The target is the phosphocarrier protein HPr from Eubacteriales.

Target sequence: MRQFDYVIKDPEGLHARPAGLLVQCAKECTSKISISTSQASADAKKLFKVMGLGVASGEKFTVTVEGKDEAVDSDKIRAFLEANL

Starting nanobody, numbered sequentially along the chain: QVQLQESGGGLVQPGGSLRLSCAASGSTIRGSDLGWYRQAPGKQREPVAISLLNEAPIYAEPVKGRFTISRDNAQNKVYLQMNSLKPEDTAVYYCWLYDLVARRHSWGQGTQVTVSS

In silico complex, binder last:
């Protein structure tokens, strides 16, 4: 299991576009990927659940990656977030 | 700034179909992300179908296989085909556009869909 925090920089938070791109990135991964806040957790492959977290600009969320490819997939998700969010 | 106007809502029996239309003006939809959201009474507005530019559409689990989002760039419209409608689909449906250049959201006024016997 790999786990890391990320602070969203997008001025409108995790709205439909960044959430949708993140979900599509996560679907390229074989690992189980979760996004968590203090209030809720969502499967990163489910757009509704991710958007329903309501992550605001400057808010922290936690990514959990679990599977045989978790190291590679964790790095991929982190790089995606840093480049896009 | 783009303006959005929905149409095609109404009262329909369970199992019925509706096609929602959203006319955009003030800018082309061709370079934009598009979507449909809905809001049932007493609930938060939720996404139903999202069409990100150059990506495959993404659907809510409750509507997957029943709803289809599509674009008509020539007429500057976005559609939501809703089949096999259920009472839980009752909501005001909103068209959504995200302009990738202006980095701005636009929302329509909404159209009421009521699924009832």
């Amino acid at each position: 299991m790999r786990q890391f925090d990320y602070v969203i920089k997008d001025p409108e938070g995790l709205h439909a576009r960044p959430a949708g791109l993140l979900v599509q990135c996560a679907k390229e991964c074989t690992s189980k990927i979760s996004i968590s806040t203090s209030q809720a957790s969502a499967d990163a492959k489910k757009l509704f659940k991710v958007m329903g977290l309501g992550v605001a600009s400057g808010e922290k969320f936690t990514v959990t990656v679990e599977g045989k490819d978790e190291a590679v997939d964790s790095d991929k998700i982190r790089a995606f977030l840093e480049a896009n969010l | 700034q783009v303006q959005l106007q929905e149409s095609g809502g109404g009262l329909v029996q369970p199992g019925g179909s509706l096609r929602l239309s959203c006319a955009a003006s003030g800018s082309t939809i061709r370079g934009s992300d598009l979507g449909w959201y809905r809001q049932a009474p007493g609930k938060q507005r939720e996404p139903v179908a999202i069409s990100l530019l150059n990506e495959a559409p993404i659907y809510a689990e409750p509507v997957k296989g029943r709803f289809t989002i599509s674009r008509d760039n020539a007429q500057n419209k976005v559609y939501l085909q809703m089949n096999s409608l259920k009472p839980e689909d009752t909501a005001v449906y909103y068209c959504w556009l995200y302009d990738l250049v202006a980095r701005r959201h636009s929302w329509g006024q909404g159209t009421q869909v009521t699924v009832s016997s």

All structures and outcomes described here were computed, and none was confirmed by experiment.

## Design 1: Ala56→Pro

With Ala56→Pro in the binder's CDR2, the design ranked about level with the starting nanobody, which remained the incumbent. Alanine had no steady contact with the target, whereas the proline's backbone formed a hydrogen bond to target Gln24. The binder also picked up contacts with target Gly20, Leu21 and Lys46, but its Tyr98 came away from target Arg17 and its His105 from target His15. These changes may have offset one another.

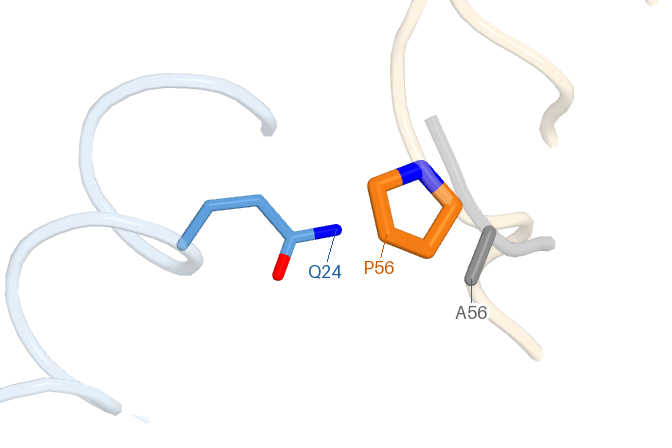
Ala56→Pro beside target Gln24, with the old side chain in gray, the new one in orange and the target in blue. Each close-up shows one of several predicted models, with close polar atoms joined by dashes; a bond that most other predictions lack is treated as absent in the text.

## Design 2: Tyr59→Phe

The CDR2 swap Tyr59→Phe left the modelled interface essentially unchanged and was not kept. Both rings only grazed target Phe48. Phenylalanine is tyrosine without its hydroxyl, so that group appeared to contribute little at this peripheral position.

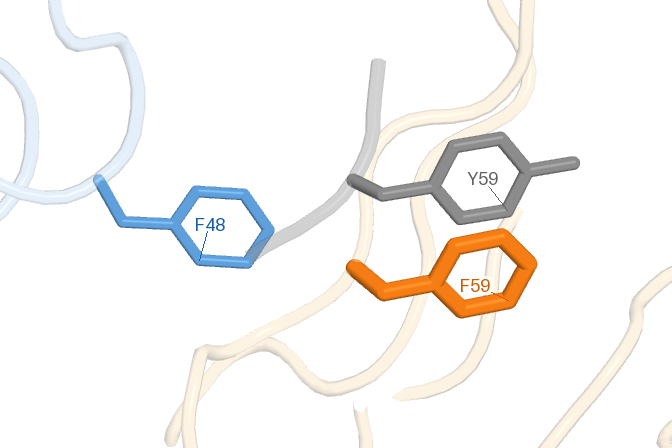
Tyr59→Phe on the binder, shown with target Phe48.

## Design 3: Ile58→Asn

Ile58→Asn, also in CDR2, was predicted to bind more tightly and became the incumbent. Isoleucine had rested against target Leu47, and asparagine kept that contact while adding the neighboring Phe48. A polar amide is not an obvious partner for these hydrophobic helix residues, and no hydrogen bond to the target accounted for the gain. The shape of the side chain may have mattered more than its polarity.

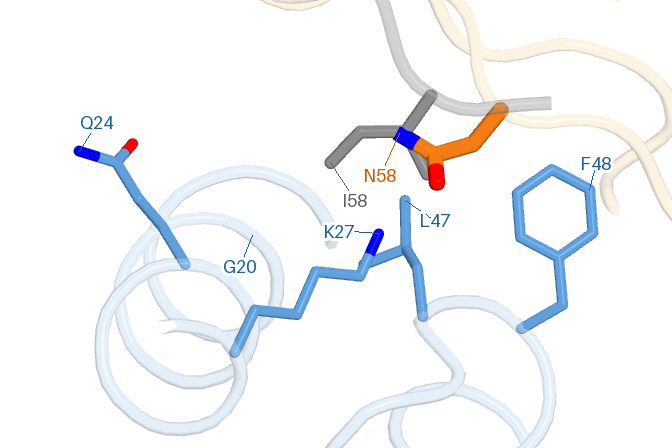
Ile58→Asn with target Gly20, Gln24, Lys27, Leu47 and Phe48.

## Design 4: Ile50→Trp

The modelled interface deteriorated sharply with Ile50→Trp, and the swap was discarded. In the incumbent, this CDR2 isoleucine lay against target Leu47 and Phe48, an aliphatic side chain well matched to a nonpolar surface. With tryptophan, the complex could not be placed reliably, so there were no new contacts to interpret. The large, rigid indole was probably too much for the space available.

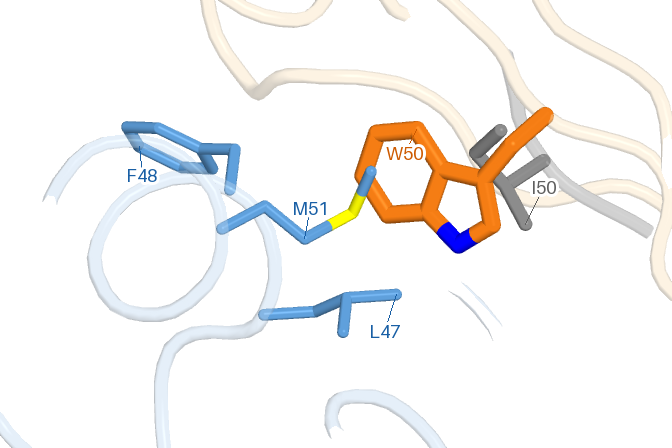
Ile50→Trp alongside target Leu47, Phe48 and Met51.

## Design 5: Asn58→Leu

Asn58→Leu brought neither a predicted gain nor a loss, so asparagine stayed. Leucine held on to target Leu47 but exchanged Phe48 for Gly20. Elsewhere, binder Leu52 and Glu55 reached target Leu21, while binder His105 stopped packing against target His15. Since leucine matched asparagine without the Phe48 contact, neither that contact nor a polar side chain seemed necessary at position 58.

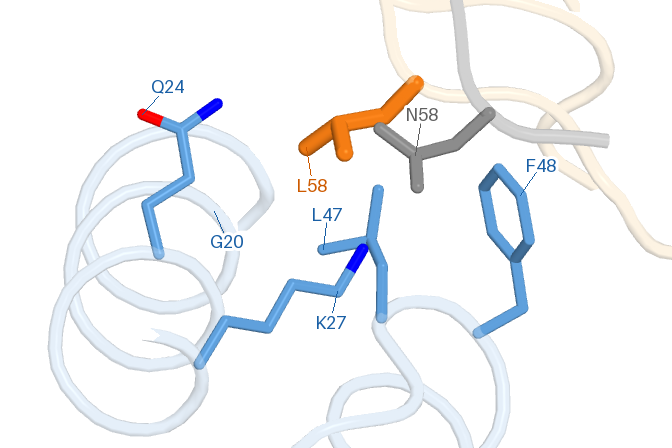
Asn58→Leu amid target Gly20, Gln24, Lys27, Leu47 and Phe48.

## Design 6: Asp33→Gln

The design carrying Asp33→Gln in CDR1 ranked far lower than the incumbent and was dropped. Aspartate had lain against target Arg17 and formed a salt bridge with it. Glutamine can make hydrogen bonds, but it is longer and has no charge to pair with the arginine's guanidinium group. The prediction no longer settled on a dependable binding arrangement, which suggested that the ion pair helped anchor the complex.

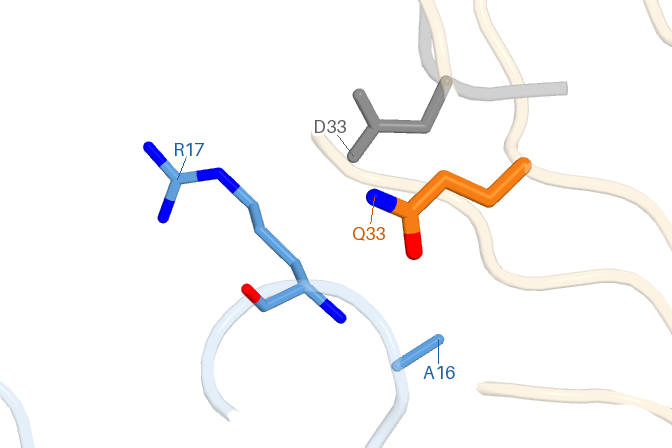
Asp33→Gln facing target Ala16 and Arg17.

## Design 7: Tyr59→Met

After Tyr59→Met, the ranking hardly moved and the incumbent stood. The flexible methionine brushed target Phe48 as lightly as tyrosine had. With phenylalanine also neutral here, binder position 59 seemed to need neither a hydroxyl nor an aromatic ring, probably because it had so little contact with the target.

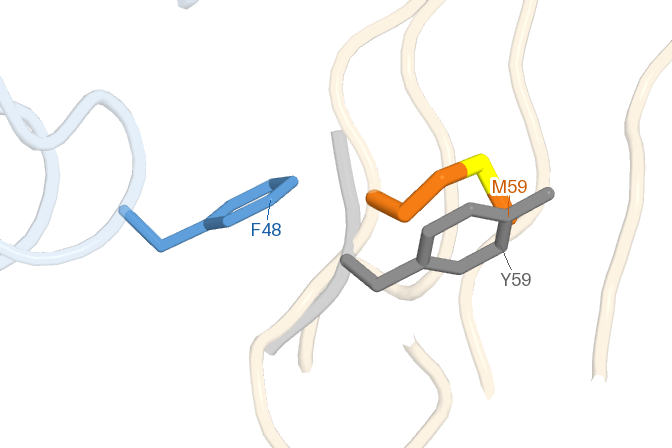
Tyr59→Met near target Phe48.

## Design 8: Trp96→Tyr

Trp96→Tyr in CDR3 was predicted to bind about as tightly as the incumbent and was not adopted. Tryptophan had pressed against target Ala16, while the smaller tyrosine made no consistent contact with the target. An alanine offers little surface to bury, which may explain why giving up this contact had no evident cost.

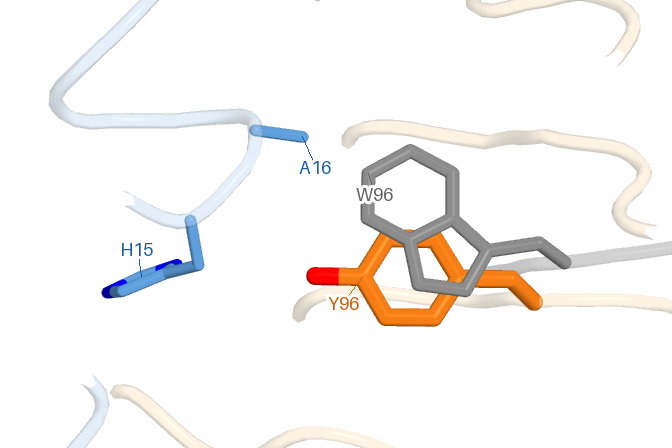
Trp96→Tyr with target His15 and Ala16.

## Design 9: Leu100→Ile

A large predicted gain came with Leu100→Ile in CDR3, and this design, which retained Asn58, became the incumbent. Both isomers packed against target Arg17, whose side chain offers a stretch of hydrocarbon as well as a charge. Farther away, binder Ile50 gained a contact with target Met51, and binder His105 lost its packing against target His15.

Isoleucine branches closer to the backbone than leucine and may have seated the loop differently, letting the binder lie more snugly on the hydrophobic patch. The contacts alone did not explain the size of the effect.

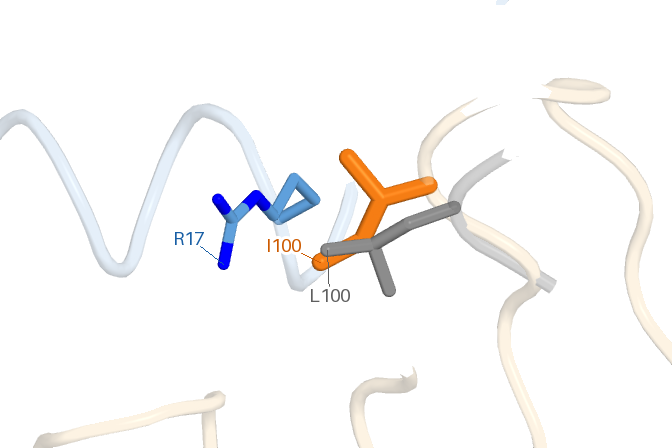
Leu100→Ile against target Arg17.

## Design 10: Leu52→Tyr

The CDR2 swap Leu52→Tyr was predicted to bind much more weakly and was rejected. Leucine had sat over target Gly20, where the absence of a side chain allows a close approach to the helix. Tyrosine kept that contact, extended to target Ala16 and Leu47, and hydrogen-bonded to the backbone of Ala16 and Gly20. Binder His105 also engaged target Glu12 and His15 more fully, and binder Lys64 moved away from the like charge of target Lys46.

Against these apparent benefits, binder Ile50 lost its hold on target Leu47 and Met51. The bulky ring may have displaced hydrophobic packing that was worth more than everything it added.

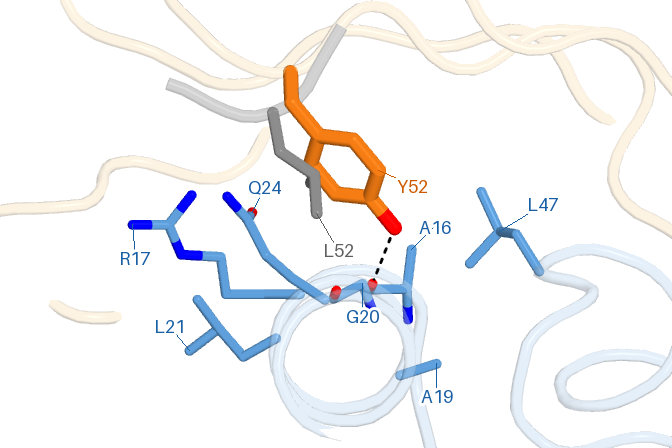
Leu52→Tyr among target Ala16, Arg17, Ala19, Gly20, Leu21, Gln24 and Leu47.

## Design 11: Glu55→Leu

The modelled interface improved with Glu55→Leu in CDR2, and the swap joined Asn58 and Ile100 in the new incumbent. Glutamate and leucine both lay against target Gln24, so the contacts gave no direct explanation. The glutamate had formed no salt bridge with the target, however, and partly shielding an unpaired charge from water is costly. Leucine could plausibly cover the same part of the helix without that penalty.

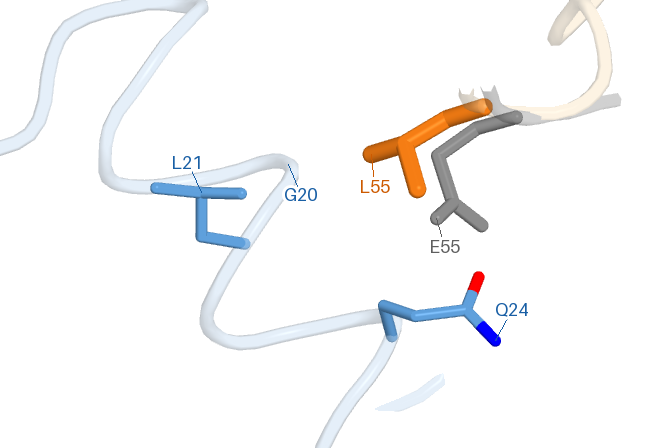
Glu55→Leu beside target Gly20, Leu21 and Gln24.

## Design 12: Ala56→Pro

Tried again, now next to Leu55, Ala56→Pro ranked on a par with the incumbent and was left out. Where alanine had made no lasting contact, proline just skimmed target Gln24, without the backbone hydrogen bond seen earlier. Binder Glu61 gained a salt bridge to target Lys46, but this brought no net benefit, perhaps because exposed ion pairs compete with water. Proline was thus tolerated in both backgrounds and helpful in neither.

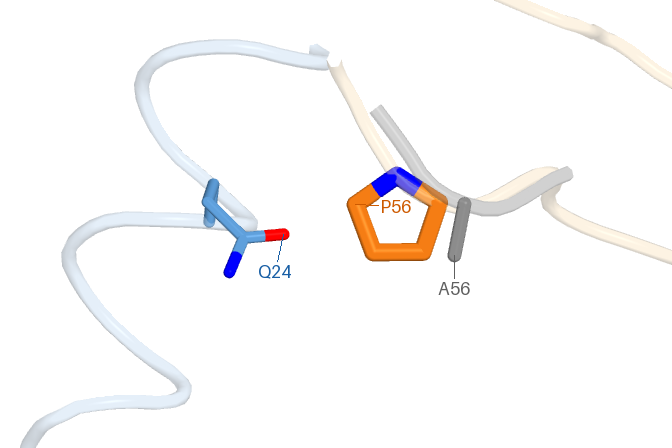
Ala56→Pro, shown with target Gln24.

## Design 13: Gly31→Arg

Gly31→Arg in CDR1 made no appreciable difference to predicted binding, and glycine was retained. Neither residue kept up any contact with the target. Even this large change in size and charge was accommodated, presumably because the position lay outside the interface.

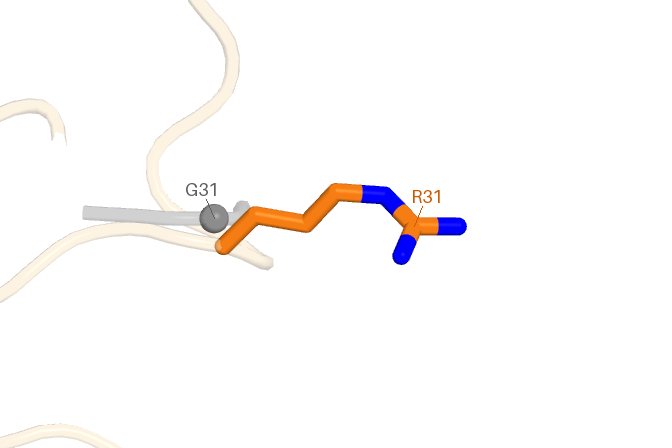
Gly31→Arg, with no target residue close enough to be drawn.

## Design 14: Asn58→Ile

Restoring the original residue with Asn58→Ile caused a large predicted loss, so the incumbent kept its asparagine. Isoleucine again touched target Leu47 without Phe48, and binder Ile50 lost its contact with target Met51.

Hydrophobicity and the missing Phe48 contact were unlikely to be the whole cause, because leucine had shared both features and been tolerated, albeit in an earlier background. Isoleucine's branch at the β-carbon may instead have fitted poorly here and disturbed the packing nearby.

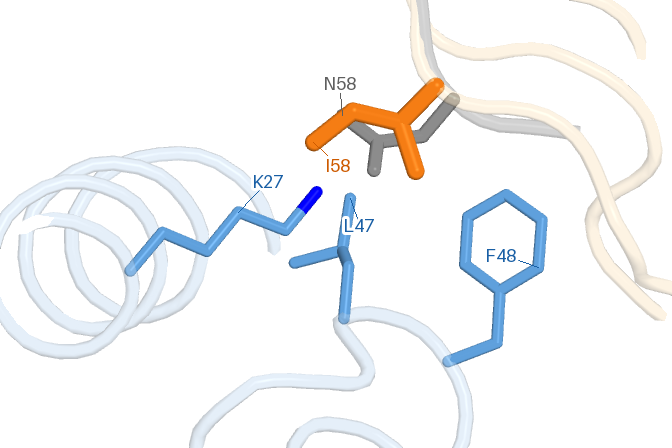
Asn58→Ile with target Lys27, Leu47 and Phe48.

## Design 15: Asn58→Ser

With Asn58→Ser, the modelled interface held steady, and the incumbent was not replaced. Despite its small size, serine contacted target Leu47 and Phe48 just as asparagine had. Serine, asparagine and leucine differ widely in bulk and polarity, but none is β-branched. Their similar performance supported the inference that the earlier gain at this position came mainly from removing isoleucine.

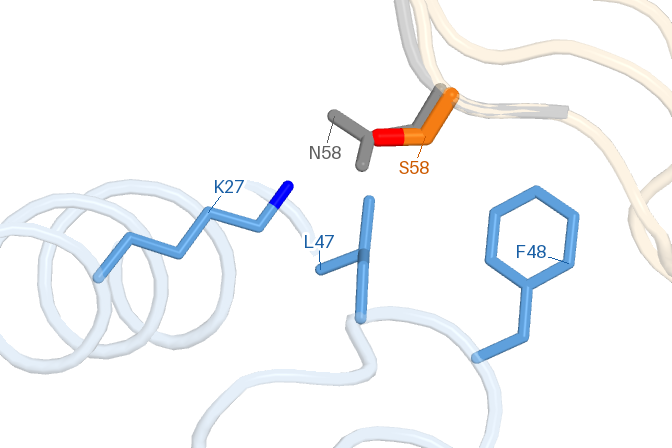
Asn58→Ser next to target Lys27, Leu47 and Phe48.

## Design 16: His105→Arg

The CDR3 swap His105→Arg ranked lower than the incumbent and was not carried forward. Histidine had formed a hydrogen bond with Glu12 in a target loop. Arginine might seem a natural partner for that glutamate, yet it made only glancing contact with Glu12 and His15 and formed no salt bridge. The compact imidazole probably placed its hydrogen-bonding group at a distance and angle that the longer side chain did not reproduce.

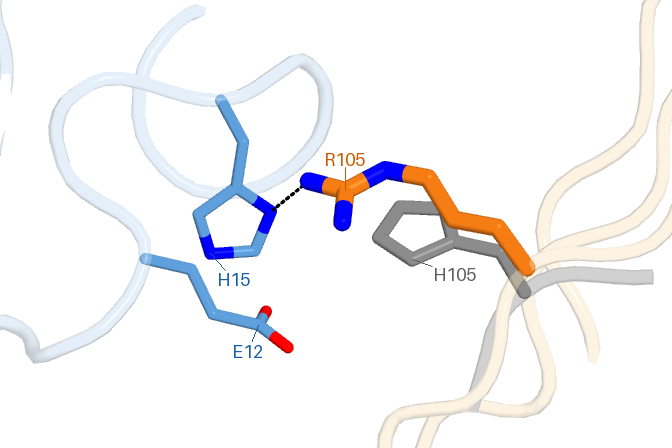
His105→Arg near target Glu12 and His15.

## Design 17: Leu52→Tyr

Repeated with Leu55 in place, Leu52→Tyr was predicted to bind more weakly, though by a smaller margin than before, and leucine stayed. Tyrosine again spread from target Gly20 to Ala16 and Leu47, this time hydrogen-bonding only to the Ala16 backbone. Binder Ile50 once more lost target Leu47 but kept Met51, which may account for the milder penalty. In both backgrounds, the ring seemed to reach Leu47 at the expense of Ile50.

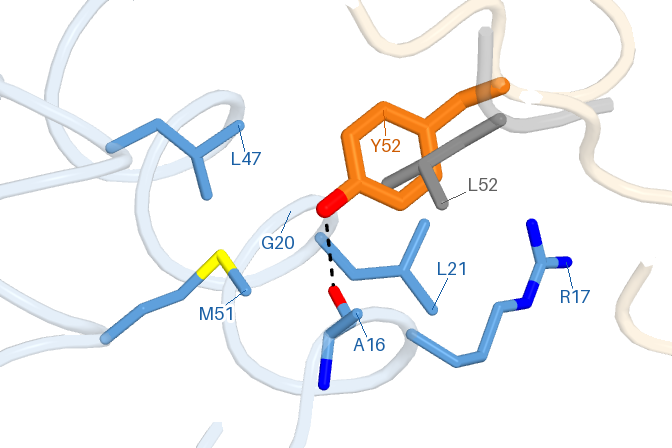
Leu52→Tyr with target Ala16, Arg17, Gly20, Leu21, Leu47 and Met51.

## What the predictions favor

The best design overall was design 11, which combined Glu55→Leu, Ile58→Asn and Leu100→Ile. It ranked far higher than the starting nanobody, although its modelled interface was only moderately certain.

Final sequence: QVQLQESGGGLVQPGGSLRLSCAASGSTIRGSDLGWYRQAPGKQREPVAISLLNLAPNYAEPVKGRFTISRDNAQNKVYLQMNSLKPEDTAVYYCWLYDIVARRHSWGQGTQVTVSS

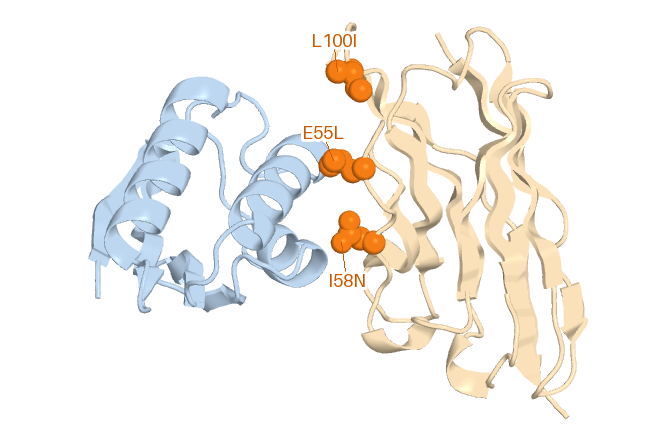
The final complex, with the target in pale blue, the binder in pale orange and the side chains that differ from the start as orange spheres.

Around target Arg17, the predictions favored a negative charge at binder position 33, with isoleucine preferred to leucine at 100 for packing alongside it. Binder Tyr98 lay against target His15 and Arg17, and binder Arg103 formed a salt bridge with target Asp10, but neither was varied. At target Glu12, the short hydrogen-bonding side chain of binder His105 fared better than arginine.

On the target's hydrophobic patch of Leu47, Phe48 and Met51, the predictions favored a medium-sized aliphatic residue, binder Ile50, with the untested framework residues Pro47 and Ala60 also touching Phe48. Binder position 58 did best without β-branching, accepting asparagine, serine or leucine. Along the helix bearing target Gly20 and Gln24, leucine was preferred at both binder positions 52 and 55, while positions 31, 56, 59 and 96 were indifferent to the swaps tried.

The changes to avoid, by these predictions, were bulky aromatic rings at binder positions 50 and 52, isoleucine at 58, arginine at 105 and loss of the charge at 33. Additional contacts were no guarantee of a predicted gain, least of all when they came at the cost of the packing around binder Ile50.